Side-chain swaps in a minibinder against the methyltransferase RsmD

The target is 16S rRNA (guanine(966)-N(2))-methyltransferase RsmD from Citroniella saccharovorans.

Target sequence: MENIKEENFFFPKSNNIRPTEDRIKEAIFSIVNDKINGSICLDLFSGSGQIAIELFSRGAKFVYLNDLSQDHLDTIYENIKLVGEEKNSKISRKDYPKAIKTFKEESLDIIYLDPPFDFNYEHNVIKIIEDYKILKKGGIIILETNLKIMPEFNSLKATIHKTYSDINIYIFERFV

Starting binder sequence: SLTPEKVRKKYERFRLFRPLMKMGQVASRLLDKLEDSGDDSEEVRKLKRALYKVLRFLRRQMRKIEKEIKALNN

Here is the predicted structure of the unmutated complex.
């Protein structure tokens, strides 16, 4: 019997399955495509790193990837190495307040946020990004959430709100 | 150095991983459930064999794609 268990691929038990995930991601990246080339990006709740990989495929200059899960980080490392983007990426394992605090003011063009649903991180994460001013003027935050209403922020304006089934995509732009 | 066409091919090949990985996750979870059930019927044995064949095929395809991407990195 061929020993299938000795192969280099294994299938993680991740359960992040969304009905229209590929379609939603394509729509998001089409909307912001003109902002990606040459950009410095943060994928704060990175998971498998697929958002960062998509950003690279569209010409992003550098992507920071963060996640708390070591299984996710292992997958991120493998994926980044496979596509040859090690020199254009930096990977961290921090909770989001600590991760945000490591960036210099106005150092990021794009921040992608896909926090776990129902933990109510959305408001606080964006508030901390705003308070530490890590996003450049004219930079954007892309938020994937199940929340239908977002509060106002002092320096960020929601310029786009799209709904796909139960998933809401907000794009905020820093205006001050 | 990579040409724009090689860069595009590389990321197109990488996107093939996602459906293969998802199929593998589903098959692997079903196999775990069948093994945990203690059901030793012929119907369950046949399903387990089919799932092992699916997993082997998916791993071969993912390894093939990995080699293609590595070749395109140069």
């Amino acid at each position: 019997m061929e020993n299938i268990k000795e192969e280099n691929f294994f299938f993680p038990k991740s359960n992040n399955i969304r009905p229209t995930e590929d379609r939603i991601k394509e729509a998001i990246f089409s909307i912001v495509n003109d902002k990606i080339n040459g950009s410095i990006c943060l994928d704060l709740f990175s998971g498998s790193g697929q958002i960062a990989i998509e950003l690279f495929s569209r010409g992003a200059k550098f992507v920071y990837l963060n996640d708390l899960s070591q299984d996710h980080l292992d997958t991120i490392y493998e994926n980044i190495k496979l596509v040859g983007e090690e020199k254009n990426s930096k990977i961290s394992r921090k909770d989001y307040p600590k991760a945000i605090k490591t960036f210099k003011e106005e150092s990021l063009d794009i921040i992608y946020l896909d926090p776990p649903f129902d933990f109510n991180y959305e408001h606080n994460v964006i508030k901390i990004i705003e308070d530490y001013k890590i996003l450049k003027k004219g930079g954007i935050i892309i938020l994937e959430t199940n929340l239908k209403i977002m509060p106002e922020f002092n320096s960020l304006k929601a310029t786009i709100h799209k709904t796909y089934s139960d998933i809401n995509i907000y794009i905020f732009e820093r205006f001050v | 150095s990579l040409t724009p066409e090689k860069v595009r091919k590389k990321y197109e090949r990488f996107r093939l991983f996602r459906p293969l990985m998802k199929m593998g996750q589903v098959a692997s979870r079903l196999l775990d459930k069948l093994e945990d059930s203690g059901d030793d019927s012929e119907e369950v044995r046949k399903l387990k064999r089919a799932l092992y064949k699916v997993l082997r095929f998916l791993r071969r395809q993912m390894r093939k794609i990995e080699k293609e991407i590595k070749a395109l990195n140069n």

All structures and binding outcomes described here are computed predictions, not measurements.

1. The first mutant is P19K, in the binder's first helix, where Pro19 makes no lasting contact with the target. The swap is predicted to stabilize the complex greatly, and this becomes the parent sequence. Lys19 forms a salt bridge with target Asp22, taking that partner from binder Arg18, while binder Gln25 settles against target Phe11. Since the bridge only changes hands, part of the gain probably comes from removing a proline, which interrupts a helix's backbone hydrogen bonding.

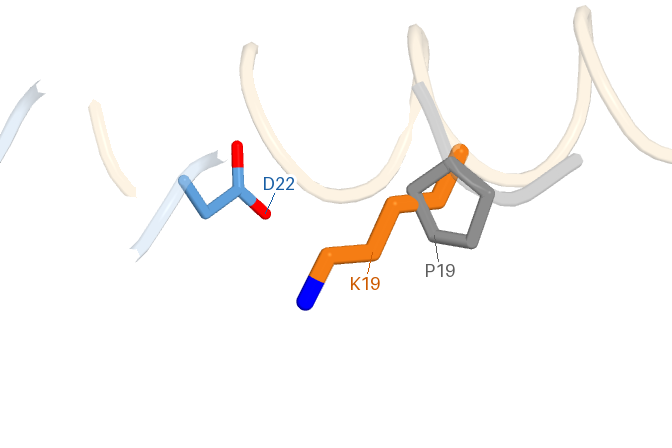
P19K, with the old side chain in gray, the new one in orange and target Asp22 in blue. Only one of the repeated predictions is pictured each time, with dashes for its possible hydrogen bonds; the text goes by what most predictions agree on, which may be fewer bonds.

2. Next comes Y11N + F14I + R56K + I69L. Binder Tyr11 lies against target Ile53, Phe56, Ser57 and Val83 and hydrogen bonds to Glu85, while binder Phe14 covers target Ile53, Asn79, Leu82 and Val83. On the second helix, Arg56 grazes target Glu7 and Ile69 meets target Leu82. The mutant ranks far lower and is dropped. It cannot be placed reliably on the target, plausibly because two smaller side chains cannot cover the largely hydrophobic patch that the rings occupied.

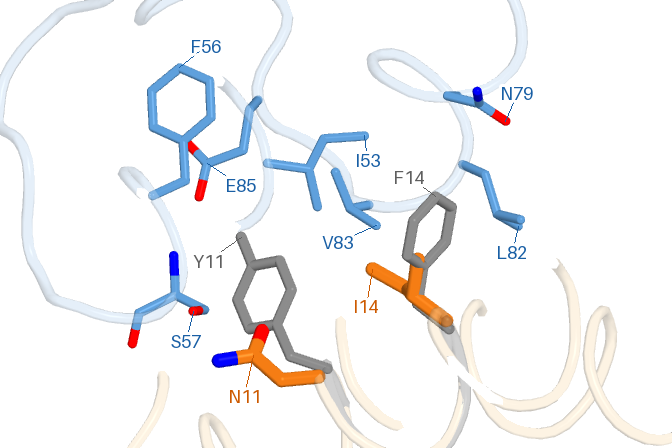
F14I + Y11N laid onto the parent's pose, with target Ile53, Phe56, Leu82, Val83 and Glu85.

3. In F17L + R29D + R49G, only Phe17 starts with steady partners, target Phe9 and Leu82. The modelled interface is about as good as before, and the parent sequence stays. Leu17 just brushes target Leu82 and binder Met62 leaves target Phe9, but binder Asp29 hydrogen bonds to target Ser14 and binder Arg18 recovers its bridge to target Asp22. Either these changes cancel or the ring at 17 contributes little.

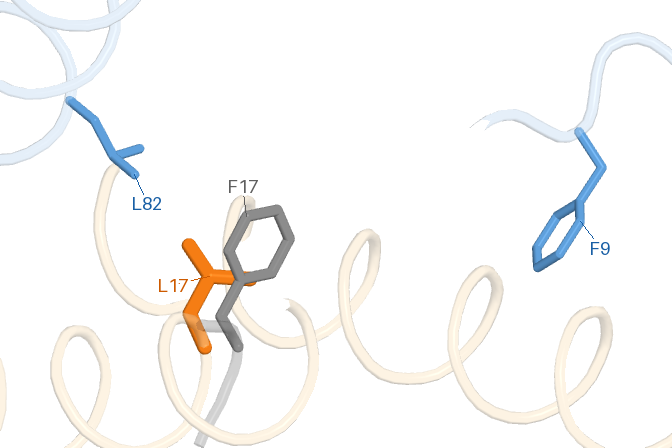
F17L beside target Phe9 and Leu82.

4. F17M + S28I + R29H + E66I replaces Phe17 and Glu66, which both rest on target Phe9 and Leu82, along with Ser28, which grazes target Phe11, and the unengaged Arg29. The ranking hardly moves, so the swaps are not kept. Met17 and Ile66 hold only Leu82, and Ile28 reaches target Glu7 and Phe11. Binder Leu58 gains target Phe11, binder Arg59 and Arg63 gain target Phe10, and binder Met62 loses target Phe9. Packing along this stretch of the target seems exchangeable at little cost or benefit.

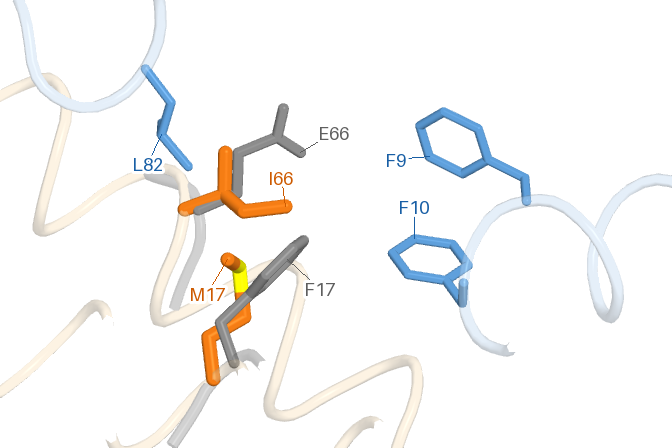
E66I + F17M with target Phe9, Phe10 and Leu82.

5. N73H acts near the binder's C terminus, where Asn73 hydrogen bonds to the backbone of target Leu82 and leans on Val83. It is predicted to destabilize the complex and is set aside. His73 only skims target Leu82, Val83 and Gly84, and binder Lys70 comes away from Leu82. The bulkier imidazole apparently cannot reproduce the amide's hydrogen bond, which seems useful in this parent sequence.

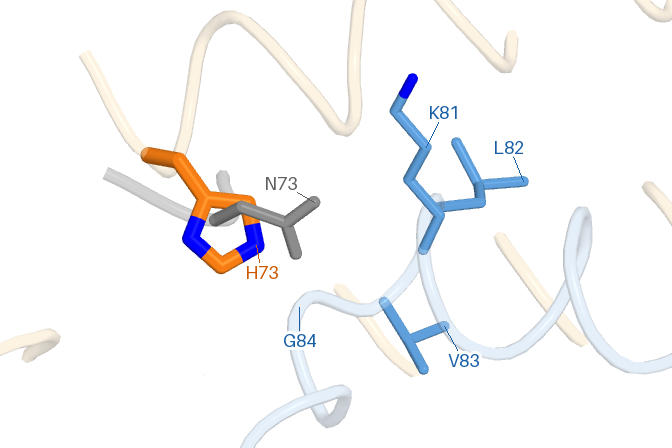
N73H near target Lys81, Leu82, Val83 and Gly84.

6. Y11L + F14H + Q25R + R63H changes both binder rings over target Ile53 and Val83. It also replaces Gln25, which touches target Phe11 and hydrogen bonds to Ser14 and the Pro12 backbone, and Arg63, which lies on target Phe9. The modelled interface deteriorates sharply, and the parent sequence stands. No dependable binding geometry emerges. Leucine lacks tyrosine's reach and hydroxyl, and histidine is more polar than phenylalanine, so the patch is the likely trouble, though the other swaps may contribute.

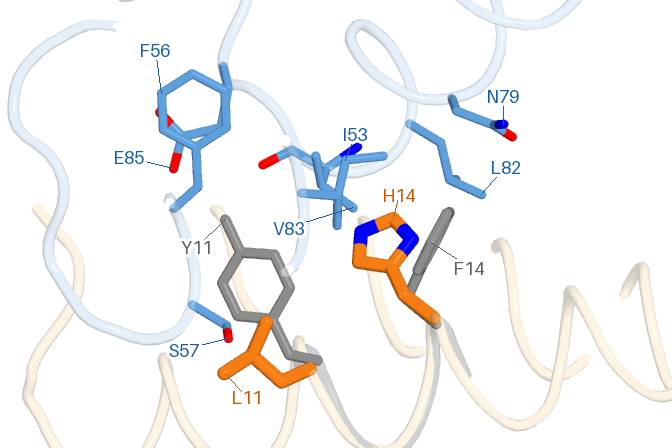
Y11L + F14H laid onto the parent's pose, with target Ile53, Phe56, Asn79, Leu82 and Val83.

7. R59L removes an arginine that stretches across target Glu7, Phe9 and Phe11. Predicted stability is essentially unchanged, and the parent sequence is retained. Leu59 makes only glancing contact with the two phenylalanines, while binder Gln25 loses target Phe11 and binder Met62 loses target Phe9. These contacts appear to bear little load.

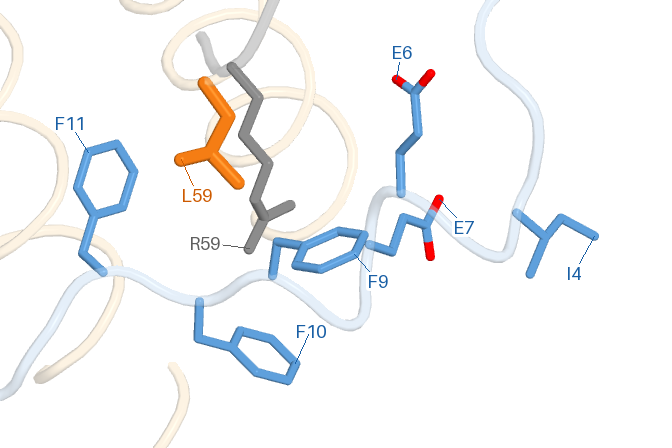
R59L with target Ile4, Glu7, Phe9, Phe10 and Phe11.

8. R18M + L58A + R59L + N73H combines two earlier swaps with two new ones. Arg18 sits loosely near target Ser48, Gln50, Thr75 and Asn79, and Leu58 grazes target Phe11. Arg59 spans target Glu7, Phe9 and Phe11, and Asn73 holds the backbone of target Leu82. This mutant ranks higher and becomes the parent sequence. The binder shifts, so that Met18 lies against target Gln50 and binder Lys22 hydrogen bonds to the same residue. Ala58 and Leu59 are disengaged, His73 touches only lightly, and binder Gln25 and Met62 release the target's Pro12 backbone and Phe9, respectively. Alone, R59L is neutral and N73H unfavorable, so the gain may come from Met18, from Ala58 or from the new seating that the combination allows.

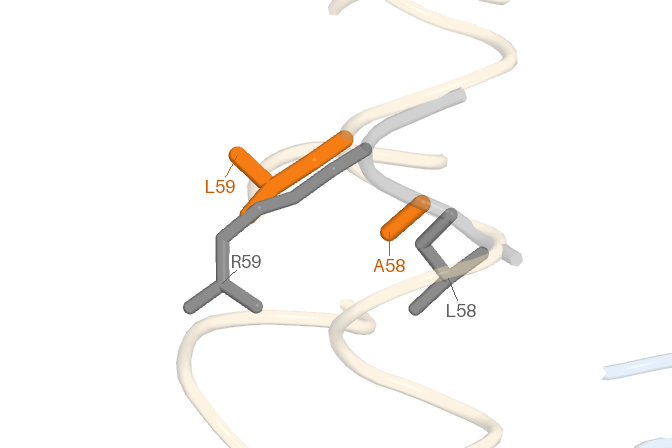
R59L + L58A, with the old binder laid onto the new pose and no target residue close enough to draw.

9. V7S + A58L + H73N reverses two of those swaps and adds one in the first helix. Val7 and Ala58 have no regular partner, and His73 skims target Leu82, Val83 and Gly84. The result ranks level with the parent sequence and is not adopted. Asn73 regains its backbone hydrogen bond and Leu58 brushes target Phe11. Binder Met21 and Gln25 engage target Pro12, and binder Tyr52 meets target Ile4. The added contacts bring no net benefit, and the previous gain survives both reversals, which points toward Met18 without isolating it.

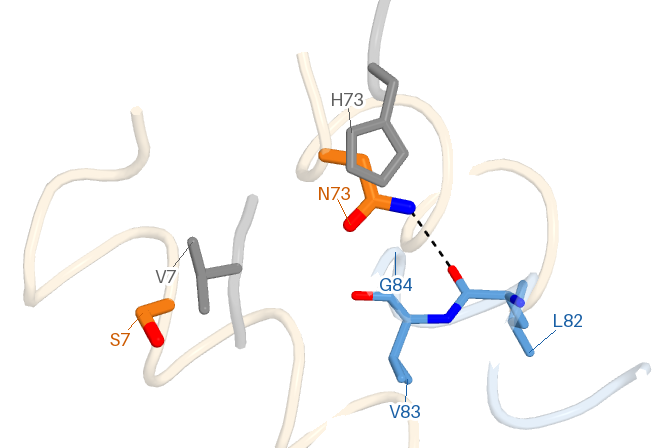
H73N + V7S with target Leu82, Val83 and Gly84.

10. F14R + Y52W + I69E puts charges in place of Phe14, on target Ile53, Asn79, Leu82 and Val83, and Ile69, on target Leu82. Tyr52 has no persistent contact in this parent sequence. A large destabilization is predicted, and the mutant is discarded. Its position on the target is uncertain, but burying charged groups against leucine, isoleucine and valine would be expected to carry a heavy desolvation cost.

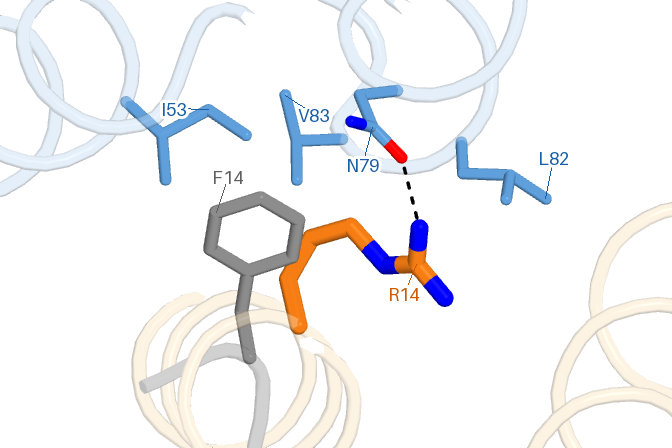
F14R with target Ile53, Asn79, Leu82 and Val83.

11. In Y11R + M18R + A50I + E66R, the outgoing Tyr11 occupies its site by target Ile53, Phe56 and Val83. Met18 touches target Gln50, Glu66 touches target Leu82, and Ala50 is free of the target. The mutant falls far below the parent sequence and is not kept. No convincing docked arrangement is found. Arginine might in principle pair with target Glu85, but it is probably a poor substitute for a ring on this surface, and losing Met18 may add to the cost.

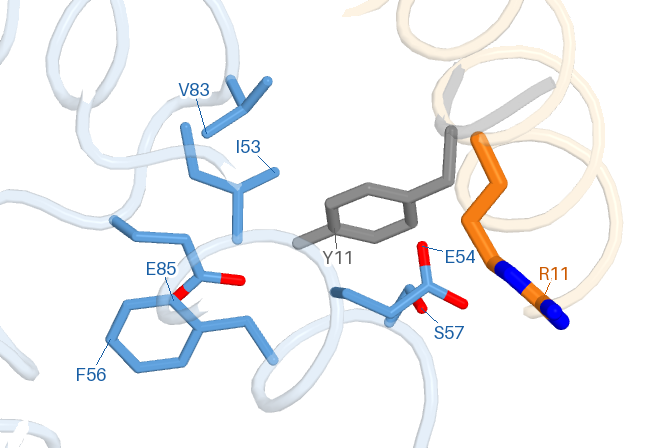
Y11R laid onto the parent's pose, with target Ile53, Glu54, Phe56, Ser57, Val83 and Glu85.

12. Y11S + V54Y + H73Y replaces Tyr11, with its ring packing and hydrogen bond to target Glu85, plus the noncontacting Val54 and His73, which lies loosely by target Leu82 to Gly84. The modelled interface deteriorates severely, leaving the parent sequence in place. The new contacts cannot be assigned. Serine keeps a hydroxyl, but is presumably too short to reach Glu85 or fill the space left by the ring.

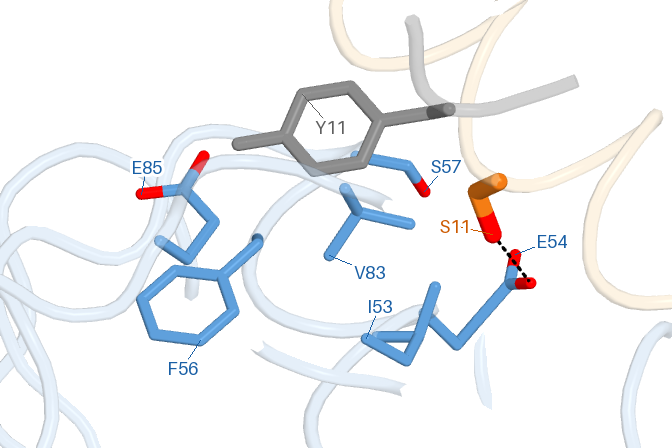
Y11S with target Ile53, Phe56, Ser57, Val83 and Glu85.

13. K53R exchanges one basic residue for another at a second-helix position with no stable target contact. It ranks about the same, and the parent sequence keeps Lys53. The binder shifts, yet Arg53 finds no partner either, as one might expect for a conservative swap outside the interface.

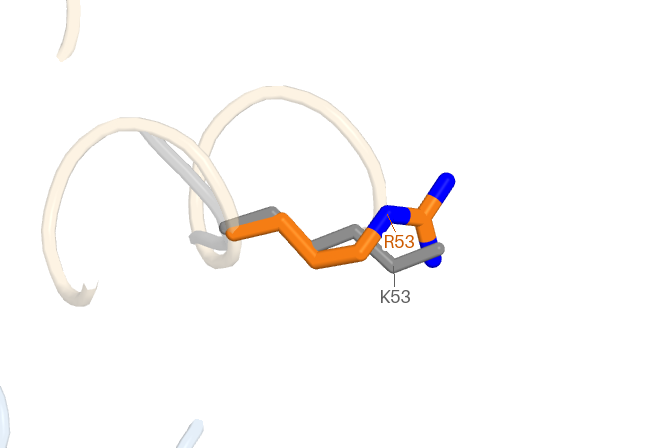
K53R, with the old binder laid onto the new pose and no target residue near enough to show.

14. K10R + V26L + Y52N + K53M involves one interface residue, Lys10, which rests on target Val83 and hydrogen bonds to its backbone. The other three have no steady partners. Together the swaps are predicted to destabilize the complex strongly, and none is carried forward. The binder moves, but Arg10 keeps the lysine's interactions and the other new residues stay unengaged. The contacts do not explain this loss.

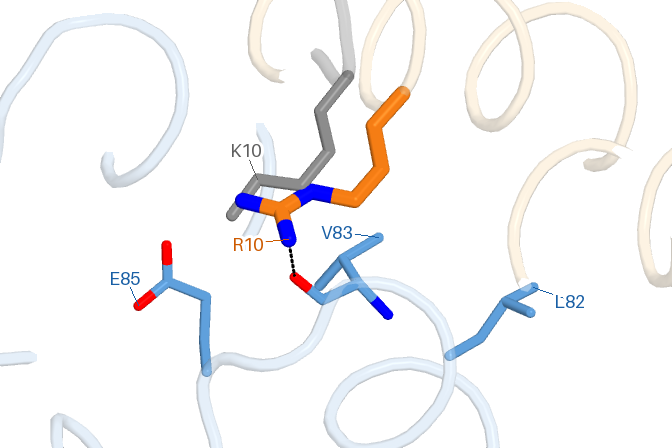
K10R beside target Leu82, Val83 and Glu85.

15. Y11I + M18A + K19R falls entirely in the first helix, where Tyr11 covers the patch around target Ile53, Met18 meets target Gln50, and Lys19 now lies against target Asp22. The mutant ranks much lower, so the parent sequence holds. Its placement is unresolved. Isoleucine is hydrophobic but short and branched, so greasiness alone may not suffice at 11, although the accompanying swaps prevent a clean attribution.

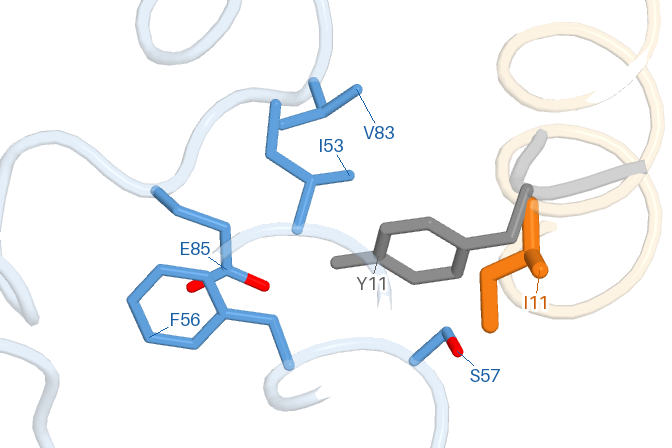
Y11I laid onto the parent's pose, with target Ile53, Phe56, Ser57, Val83 and Glu85.

16. R15A + M18N + V54Y + R56Y removes Arg15, which forms a salt bridge with target Glu54 and a hydrogen bond with Ser57. Met18 touches target Gln50, Arg56 touches target Glu2, and binder Val54 is unengaged. Here the modelled interface deteriorates greatly, and the swaps are dropped. In the shifted complex, Ala15 and both new tyrosines lack partners, while Asn18 hydrogen bonds to target Gln50. Binder Met21 and Gln25 pick up target Pro12, and binder Lys22 escapes the like charge of target Lys25. None of this compensates, making the loss of Arg15's polar interactions the leading suspect.

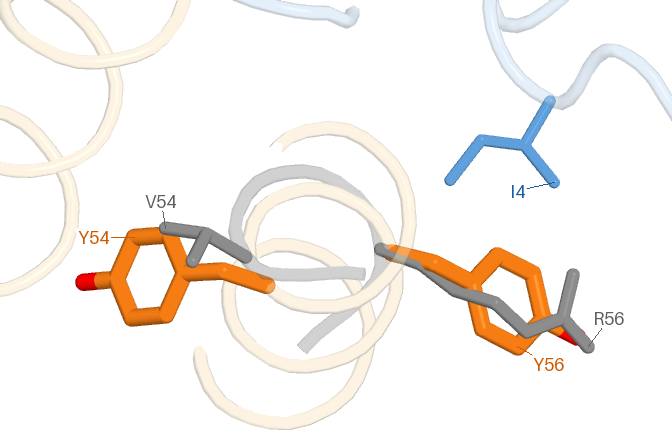
R56Y + V54Y with target Ile4, the old binder laid onto the new pose.

17. K10A + L47F + Y52D shortens Lys10, the partner of target Val83, and changes Leu47 and Tyr52, neither in sustained contact. The ranking drops steeply, and the parent sequence is unchanged. No trustworthy complex is obtained. Alanine cannot make the lysine's side-chain hydrogen bond, which may matter. However, all three mutants that replace Tyr52 fare very badly, so that residue could have a role its contacts do not reveal.

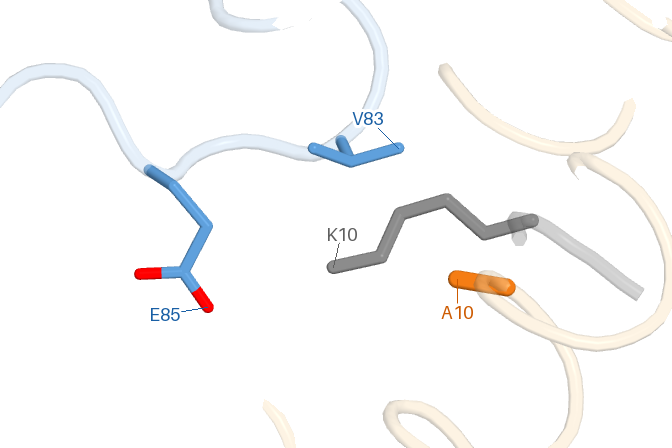
K10A with target Val83 and Glu85.

18. R29M + L55M + E66K changes Arg29 and Leu55, both without steady contacts in this parent sequence, and Glu66, which lies on target Leu82. The modelled interface improves, and all three swaps are kept. Met55 reaches target Phe11, Lys66 maintains the Leu82 contact, and Met29 stays free. Nearby, binder Tyr52 meets target Ile4, binder Ala58 meets target Phe11, and binder Arg56 forms a salt bridge with target Glu7. A flexible methionine may let the second helix settle against the target's N-terminal segment, though no swap is tested alone.

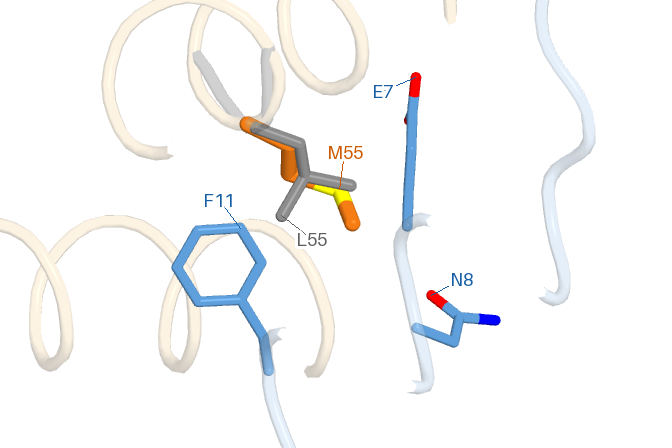
L55M with target Glu7, Asn8 and Phe11, the old binder laid onto the new pose.

The best design is mutant 18, which carries R18M + P19K + R29M + L55M + L58A + R59L + E66K + N73H relative to the start. It ranks far higher than the starting binder, and its interface is predicted with confidence.

Final binder sequence: SLTPEKVRKKYERFRLFMKLMKMGQVASMLLDKLEDSGDDSEEVRKLKRALYKVMRFALRQMRKIKKEIKALHN

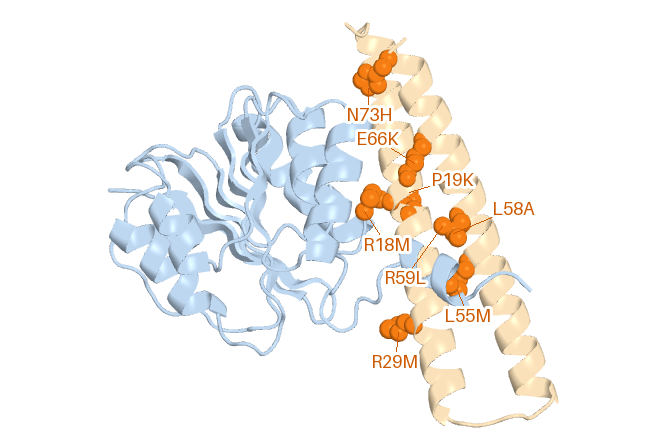
The whole final complex, with the target in pale blue, the binder in pale orange and side chains that differ from the start as orange spheres.

Against this target, the predictions favor a first helix that lays Tyr11 and Phe14 on the patch formed by target Ile53, Phe56, Leu82 and Val83, with the tyrosine hydrogen bonding to Glu85. Beside them, binder Lys10 holds the backbone of target Val83, and binder Arg15 engages target Glu54 and Ser57. Every mutant that changes one of these four ranks far lower, though always with other swaps present. Farther along, lysine in place of proline at 19 is the clearest single gain. Binder Met18 fits against target Gln50, and binder Lys22 pairs with target Asp22 while hydrogen bonding to Gln50.

On the second helix, the predictions favor nonpolar side chains around target Phe11, here Met55, Ala58, Leu59 and Met62, with Tyr52 on target Ile4, Arg56 opposite target Glu7 and Ile69 on target Leu82. Binder positions 17, 29, 59 and 66 appear more tolerant. What the predictions argue against is proline within the first helix, small, aliphatic or charged replacements for the two central rings, truncation of the basic residues beside them and, more tentatively, replacement of Tyr52.